# Side-chain replacements in a minibinder against a Prevotella RHS repeat protein

The binder covers a surface of strands and connecting loops on an RHS repeat domain-containing protein from Prevotella, where aromatic and aliphatic side chains lie among several arginines.

Target sequence: MAYNERHELIRLTFPDGLHRDWRYDGRGRMVWVRDVKGNVTTYAYDALGRRIRKTYAGTTTHFVWDGNVLLHEWTEENEVVTWLFEQDTFVPAAKLVANGECFSIVSDYLGTPIQAYDKNGEKVWE

Starting binder, 63 residues: SYKELYTKAAYIFLDLEDLRQELFTEAESGNAKYPMELVEYAQLVNEAMQVVSKIMYRLEKRM

In silico complex, binder last:
Amino acid sequence: MAYNERHELIRLTFPDGLHRDWRYDGRGRMVWVRDVKGNVTTYAYDALGRRIRKTYAGTTTHFVWDGNVLLHEWTEENEVVTWLFEQDTFVPAAKLVANGECFSIVSDYLGTPIQAYDKNGEKVWE
Amino acid sequence: SYKELYTKAAYIFLDLEDLRQELFTEAESGNAKYPMELVEYAQLVNEAMQVVSKIMYRLEKRM
Repeated sequence: MAYNERHELIRLTFPDGLHRDWRYDGRGRMVWVRDVKGNVTTYAYDALGRRIRKTYAGTTTHFVWDGNVLLHEWTEENEVVTWLFEQDTFVPAAKLVANGECFSIVSDYLGTPIQAYDKNGEKVWE
Repeated sequence: SYKELYTKAAYIFLDLEDLRQELFTEAESGNAKYPMELVEYAQLVNEAMQVVSKIMYRLEKRM
């Protein structure tokens, strides 16, 4: 069975017998995918079509949007990450995690994050 | 042949899926200047995938 009642592709079988599978919501947006290795990814969307949740390999990532920008990103296995921005810009200045850890963000002259430091001044990301 | 046409459409569908994923990933990266445009483009790619799946369905019925 390769198609659903709306004629959306739900399984593609390759010549070696492996297959990729898809499931869709009522608006035809992809909400579930299984790759040829059997790994499953799921998605949820808001009314504007932005992804608000992704689950892969047992880890669920949540995205919180404020206007046109991503405000929060957090996972079930990791702390809530809150991005703090410089006043009236989209340049991140700090990253907060749920258990009170705060990371300072160093950005290049274009506003792109390039490094993060923990509360002790140790580089933790590059 | 119908089988060759189906195979070509399947590769197009898979490439569109990759593009859709890349558009969402860029929108979610924190580096995009206009993330809502990338989301809108991903929705357009999703519509193209639905059209391709309908073509695949019809071709498969002839195989």

The binder's first helix lies mainly across the strands, from target L12 and W22 to F63, while its second follows the loops bearing target H7, G28 and L48. All structures and binding outcomes here are computational predictions rather than experimental measurements. Each step modifies the template, the best design so far.

1. The predicted outcome of F24→Y with Q50→R is no change in binding. On helix 1, the tyrosine keeps the packing against target R51 and trades contact with Y45 for a hydrogen bond to the G49 backbone. On helix 2, the arginine forms a salt bridge with target E8 but approaches target R6, so attraction and repulsion may cancel. Neither replacement is kept.

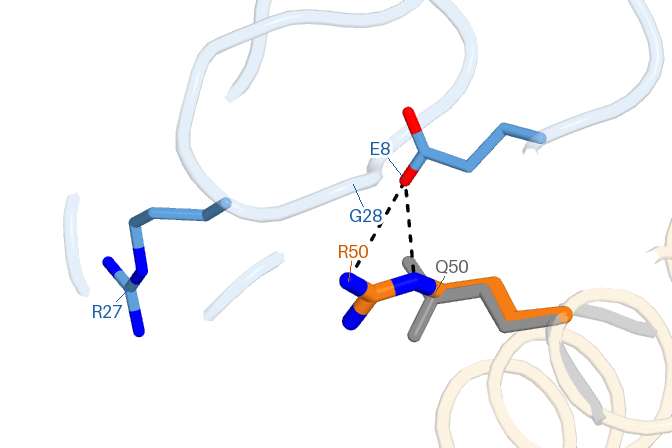
Q50→R beside target E8, R27 and G28, with the old side chain gray, the new one orange and target residues blue. Each close-up shows one of several predicted models, with close polar atoms joined by dashes; the discussion ignores those that don't recur across predictions.

2. With F13→L and E28→L in place, predicted binding is far weaker than for the template. In helix 1 of the template, F13 rests on target L9 and W22, while E28 lies against target F63 and pairs with R51. The variant cannot be placed reliably, so its contacts are unknown. Losing the aromatic ring, the salt bridge or both could be responsible, and the template stands.

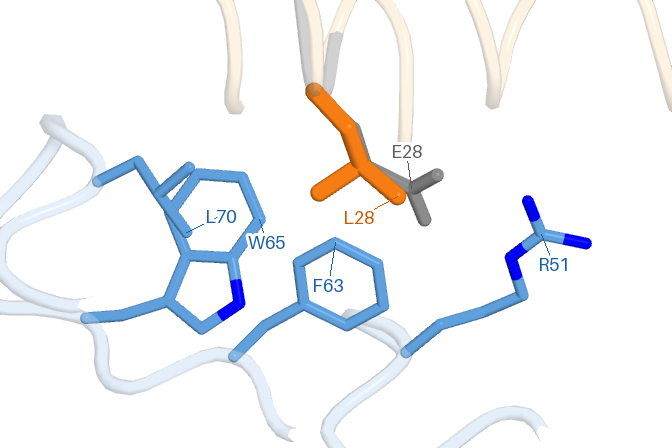
E28→L, overlaid on the earlier pose, with target R51, F63, W65 and L70.

3. Put simply, Q21→E is predicted to make the binder hold more tightly. The glutamine, in helix 1, hydrogen-bonds to target Y43 and R51. Glutamate preserves the Y43 bond and forms salt bridges with target R51 and K54. It probably suits this basic patch because it adds a complementary charge with little change in shape. This variant becomes the template.

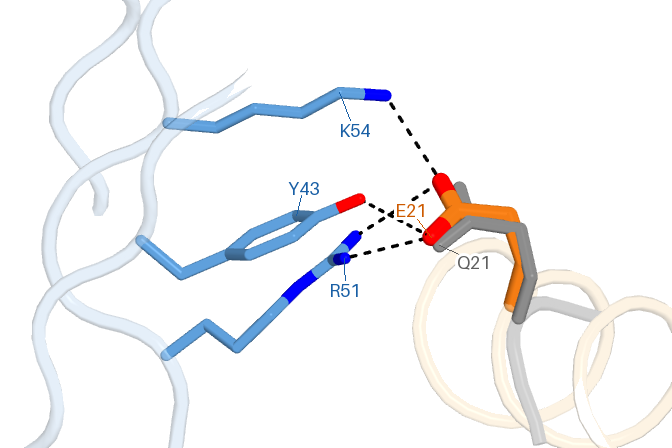
Q21→E with target Y43, R51 and K54.

4. The computed outcome of Q50→R with S53→E, both in helix 2, is weaker binding. The arginine keeps the bond to the target G28 backbone but loses the one to E8. The glutamate adds packing and a backbone hydrogen bond at target L9, yet binder Y6 loses its bond to target Y3, and binder M56 leaves Y3 and L9. The longer side chains may unsettle this end of the interface, and both are discarded.

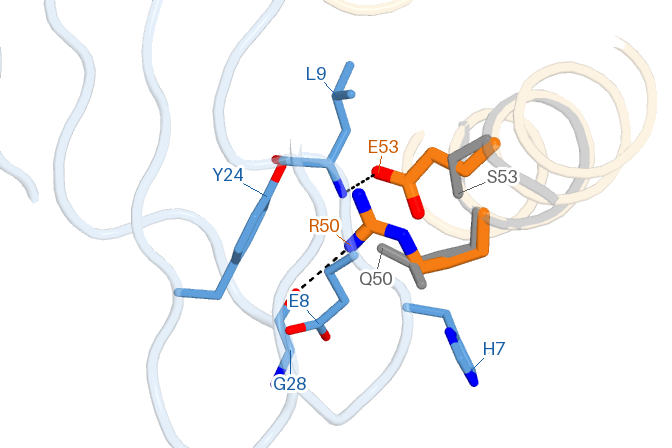
S53→E and Q50→R with target H7, E8, L9, Y24 and G28, the old binder overlaid on the new pose.

5. With G30→L and M36→L in place, modelled binding is about the same. In the binder's loop, leucine reaches target W83, where glycine has no stable partner. In helix 2, the other leucine retains methionine's contact with target N68 but not with R50. Gain and loss may balance, and the template is unchanged.

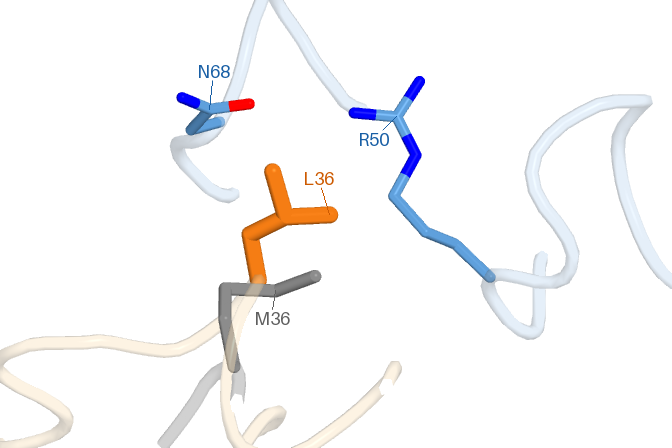
M36→L with target R50 and N68.

6. Together, A10→L and R20→Q are predicted to loosen the binder's hold. In helix 1, position 10 touches target L12 either way. Binder R20 lies against target M30 and hydrogen-bonds to Y45, though close to the like charge of R51, whereas glutamine only grazes M30. Binder L14 also loses target F14, and binder E21 and Q50 lose their bonds to target Y43 and E8. Extra bulk at position 10 or poorer packing at 20 could explain this. Neither is kept.

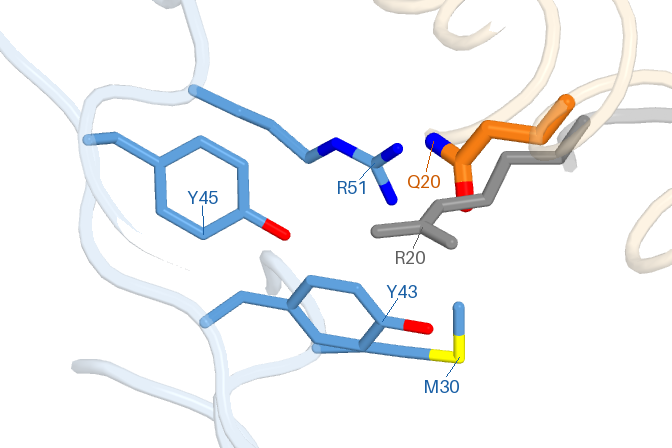
R20→Q with target M30, Y43, Y45 and R51.

7. The expected outcome of Y6→E with F13→Y, both in helix 1, is unchanged binding. Glutamate preserves the hydrogen bond to target Y3 while touching M1 instead of L12. The new tyrosine stays against target L9 and W22 and adds a bond to target Y24. Binder E60 loses its bond to target Y3, perhaps offsetting that gain. The template stands.

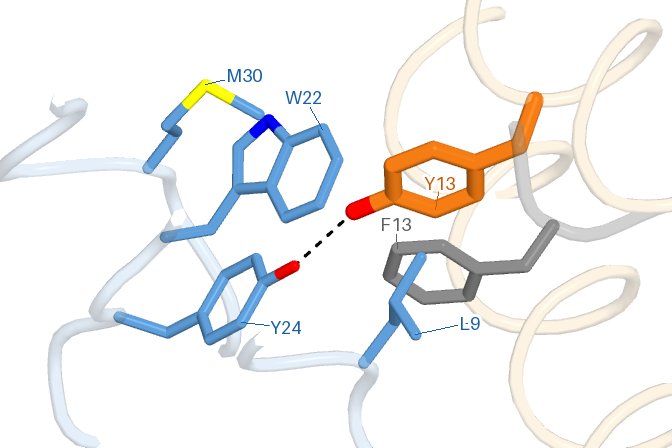
F13→Y with target L9, W22, Y24 and M30.

8. With Q43→E in place, predicted binding is about level with the template. The helix 2 glutamine hydrogen-bonds to the backbone of target L48, whereas glutamate, which lacks the amide donor, merely brushes L48 and G49. Binder Q50 also loses its bond to target E8. Neither bond appears essential, but the replacement is not adopted.

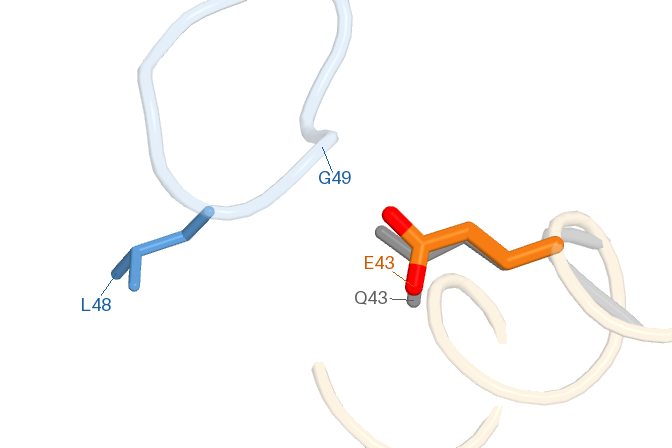
Q43→E with target L48 and G49.

9. In short, Y6→H is expected to leave the binder holding as before. Histidine maintains the hydrogen bond to target Y3 and rests on M1 instead of L12. A smaller polar ring seems adequate here, and the template retains tyrosine.

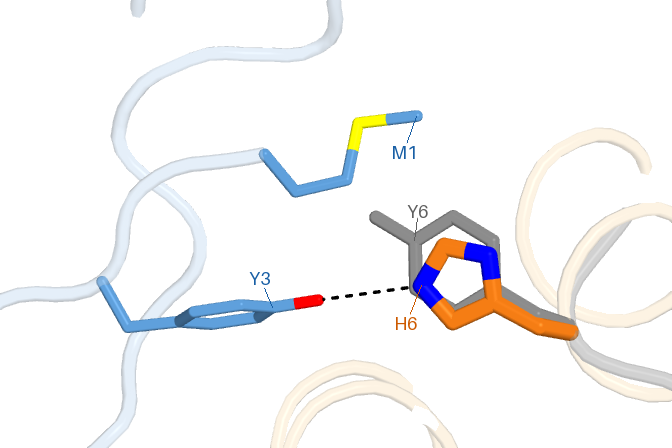
Y6→H with target M1 and Y3, the old binder overlaid on the new pose.

10. The predicted outcome of Y6→F with F24→K is a large loss of binding. Without the hydroxyl, position 6 touches target M1 but cannot hydrogen-bond to Y3. The lysine bonds to the target G49 backbone, yet sets a positive charge against R51 in place of an aromatic face. Binder Q50 also loses its bonds to target E8 and G28. Either replacement could be costly, and both are dropped.

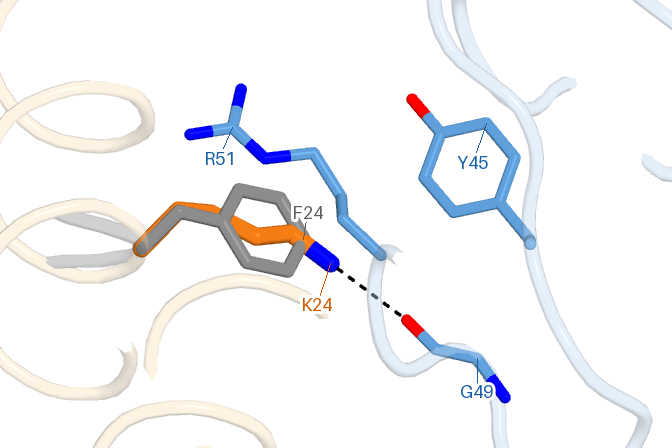
F24→K with target Y45, G49 and R51, the old binder overlaid on the new pose.

11. With E17→D in place, computed binding is essentially unchanged. The shorter acid in helix 1 preserves the salt bridge to target R20 and the hydrogen bond to W22, but gives up packing against W22 and M30. Binder L14 and M49 gain contacts with target R20 and M30, respectively, which may compensate. The template keeps glutamate.

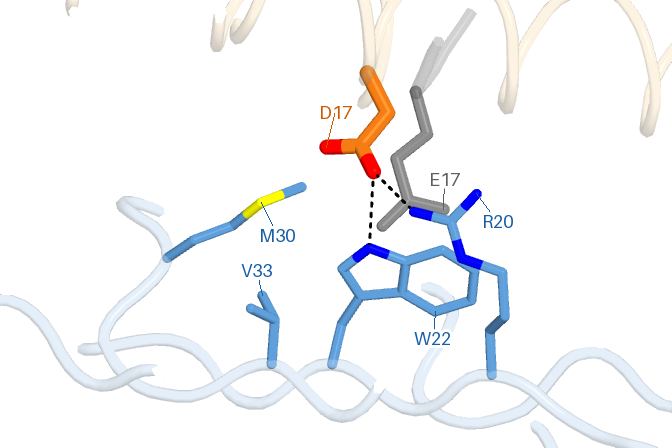
E17→D with target R20, W22, M30 and V33.

12. Put simply, Y57→F leaves the predicted grip as it was. Either ring, late in helix 2, lies against target Y3 and H7, suggesting that the hydroxyl contributes little. The replacement is not carried forward.

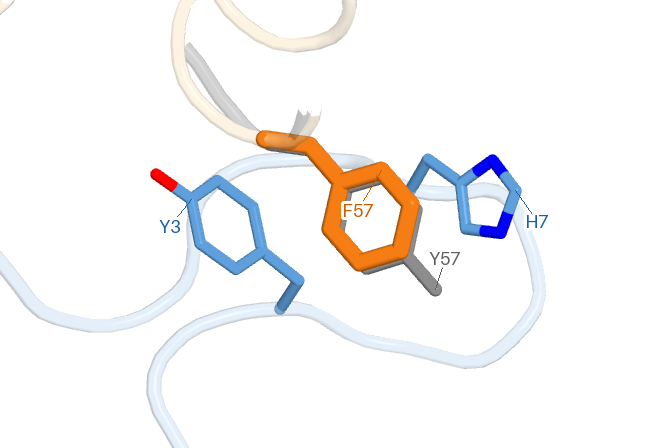
Y57→F with target Y3 and H7.

13. The modelled outcome of R20→M with K54→E is an improvement in binding. Methionine gives up the hydrogen bond to target Y45 and removes a positive charge near R51, while preserving the M30 packing that glutamine largely loses in step 6. On helix 2, the lysine only skims target R6 and H7, whereas glutamate packs against H7 and hydrogen-bonds to it. Both plausibly suit their basic surroundings better, although their contributions cannot be separated. The pair enters the template.

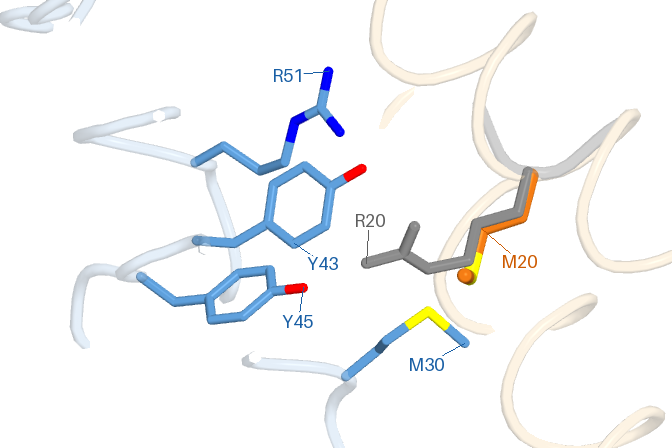
R20→M with target M30, Y43, Y45 and R51.

14. With E60→R in place, predicted binding is about the same as for the new template. Near the end of helix 2, a hydrogen bond to target Y3 gives way to packing against the same residue. This peripheral position seems tolerant of either charge, and glutamate stays.

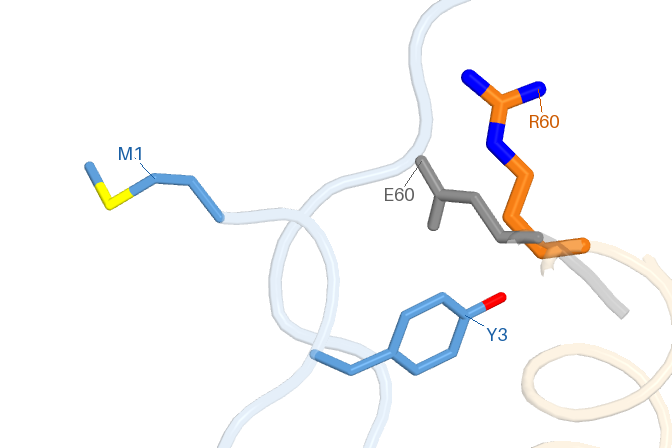
E60→R with target M1 and Y3.

15. Together, L14→Q and S53→L are predicted to make the binder hold far less tightly. Binder L14 sits in a hydrophobic cluster of target L12, F14 and W22, which glutamine abandons for a hydrogen bond to target R20. Binder S53 bonds to the backbone of target H7 and L9, whereas leucine simply lies against E8 and L9. Binder M20, E54 and M56 also lose packing contacts. Lost hydrophobic burial, crowding of the loop or both may be responsible. Neither is kept.

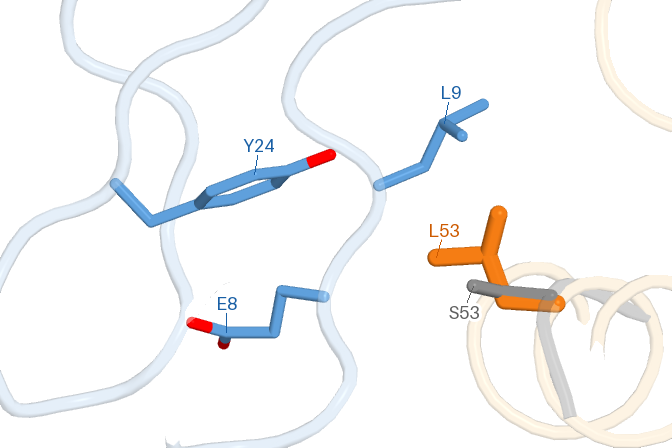
S53→L with target E8, L9 and Y24, the old binder overlaid on the new pose.

16. The computed outcome of E28→F is a large loss of binding. Phenylalanine still touches target R51 and F63 and also reaches W65 and L70. However, the salt bridge to R51 disappears, as does that between binder E21 and target K54. Because this replacement is made alone, it suggests that charge pairing here matters more than added hydrophobic contact. The template stands.

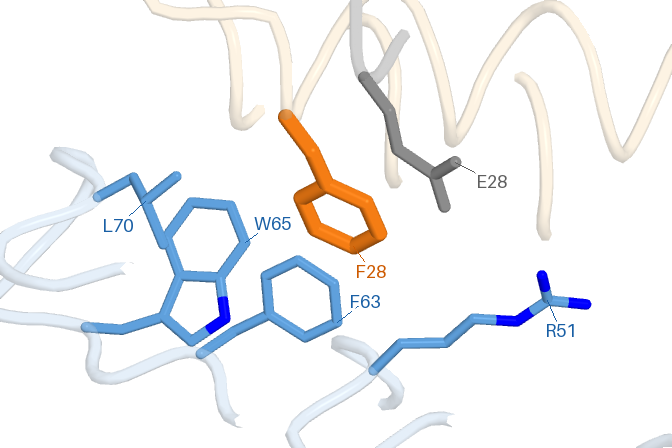
E28→F with target R51, F63, W65 and L70.

17. With F24→Q and S53→K in place, expected binding is far weaker than for the template. Glutamine still touches target R51, but without an aromatic face. Lysine forms a salt bridge with target E8 and reaches L9 and Y24, at the expense of serine's backbone bonds, while binder M56 leaves target Y3. The result echoes earlier losses involving these positions, again without isolating either. Both replacements are discarded.

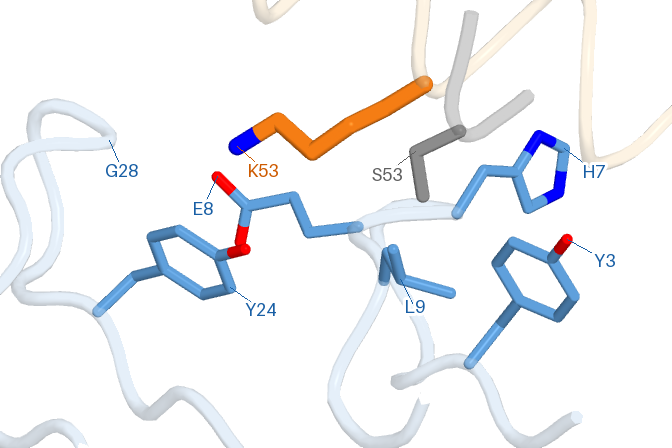
S53→K with target Y3, H7, E8, L9, Y24 and G28.

18. In short, Y6→W is predicted to leave the binder holding much as before. Tryptophan maintains the hydrogen bond to target Y3 and adds packing against L12. Small gains also appear along helix 2, so the contacts do not explain the lack of improvement. The template keeps tyrosine.

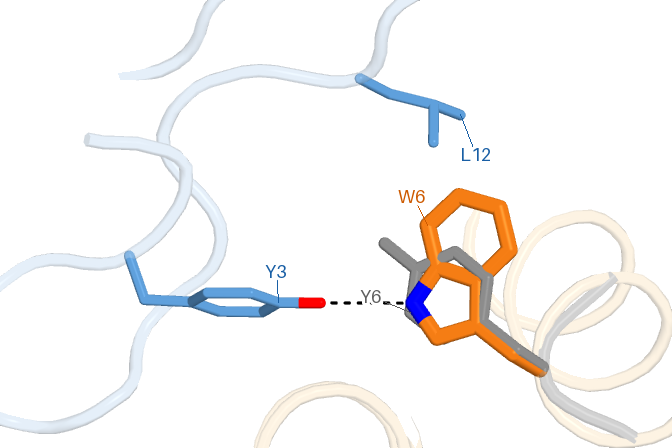
Y6→W with target Y3 and L12, the old binder overlaid on the new pose.

The best design is that of step 13, which carries Q21→E, R20→M and K54→E. Its interface is modelled with confidence, and its predicted binding is far better than that of the starting binder.

Final sequence: SYKELYTKAAYIFLDLEDLMEELFTEAESGNAKYPMELVEYAQLVNEAMQVVSEIMYRLEKRM

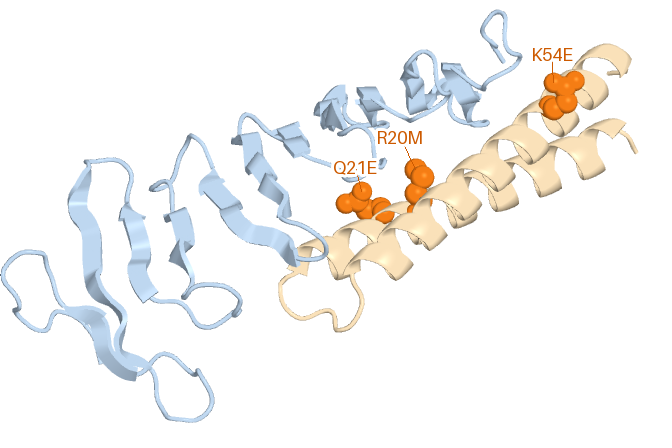
The final complex, with the target pale blue, the binder pale orange and side chains that differ from the start as orange spheres.

Against this target, the predictions favor acidic side chains facing the basic patches. Binder E21 and E28 engage the region around target R51 and K54, and have the clearest support from single replacements. Either acid at binder position 17 can pair with target R20. Methionine at binder position 20 and glutamate at 54 are favored as a pair, meeting target M30 and H7.

On the less direct evidence of paired replacements, the predictions also favor aromatic rings at binder positions 13 and 24, a hydrophobic residue at 14, and a small hydrogen-bonding residue at 53. Position 6 accepts varied side chains that bond to target Y3, while positions 43, 57 and 60 tolerate the replacements tried. The predictions argue against exchanging the acid at 28 for a hydrophobic group and, more tentatively, against bulk at 53 or positive charge beside target R51, even where the new side chain adds contacts.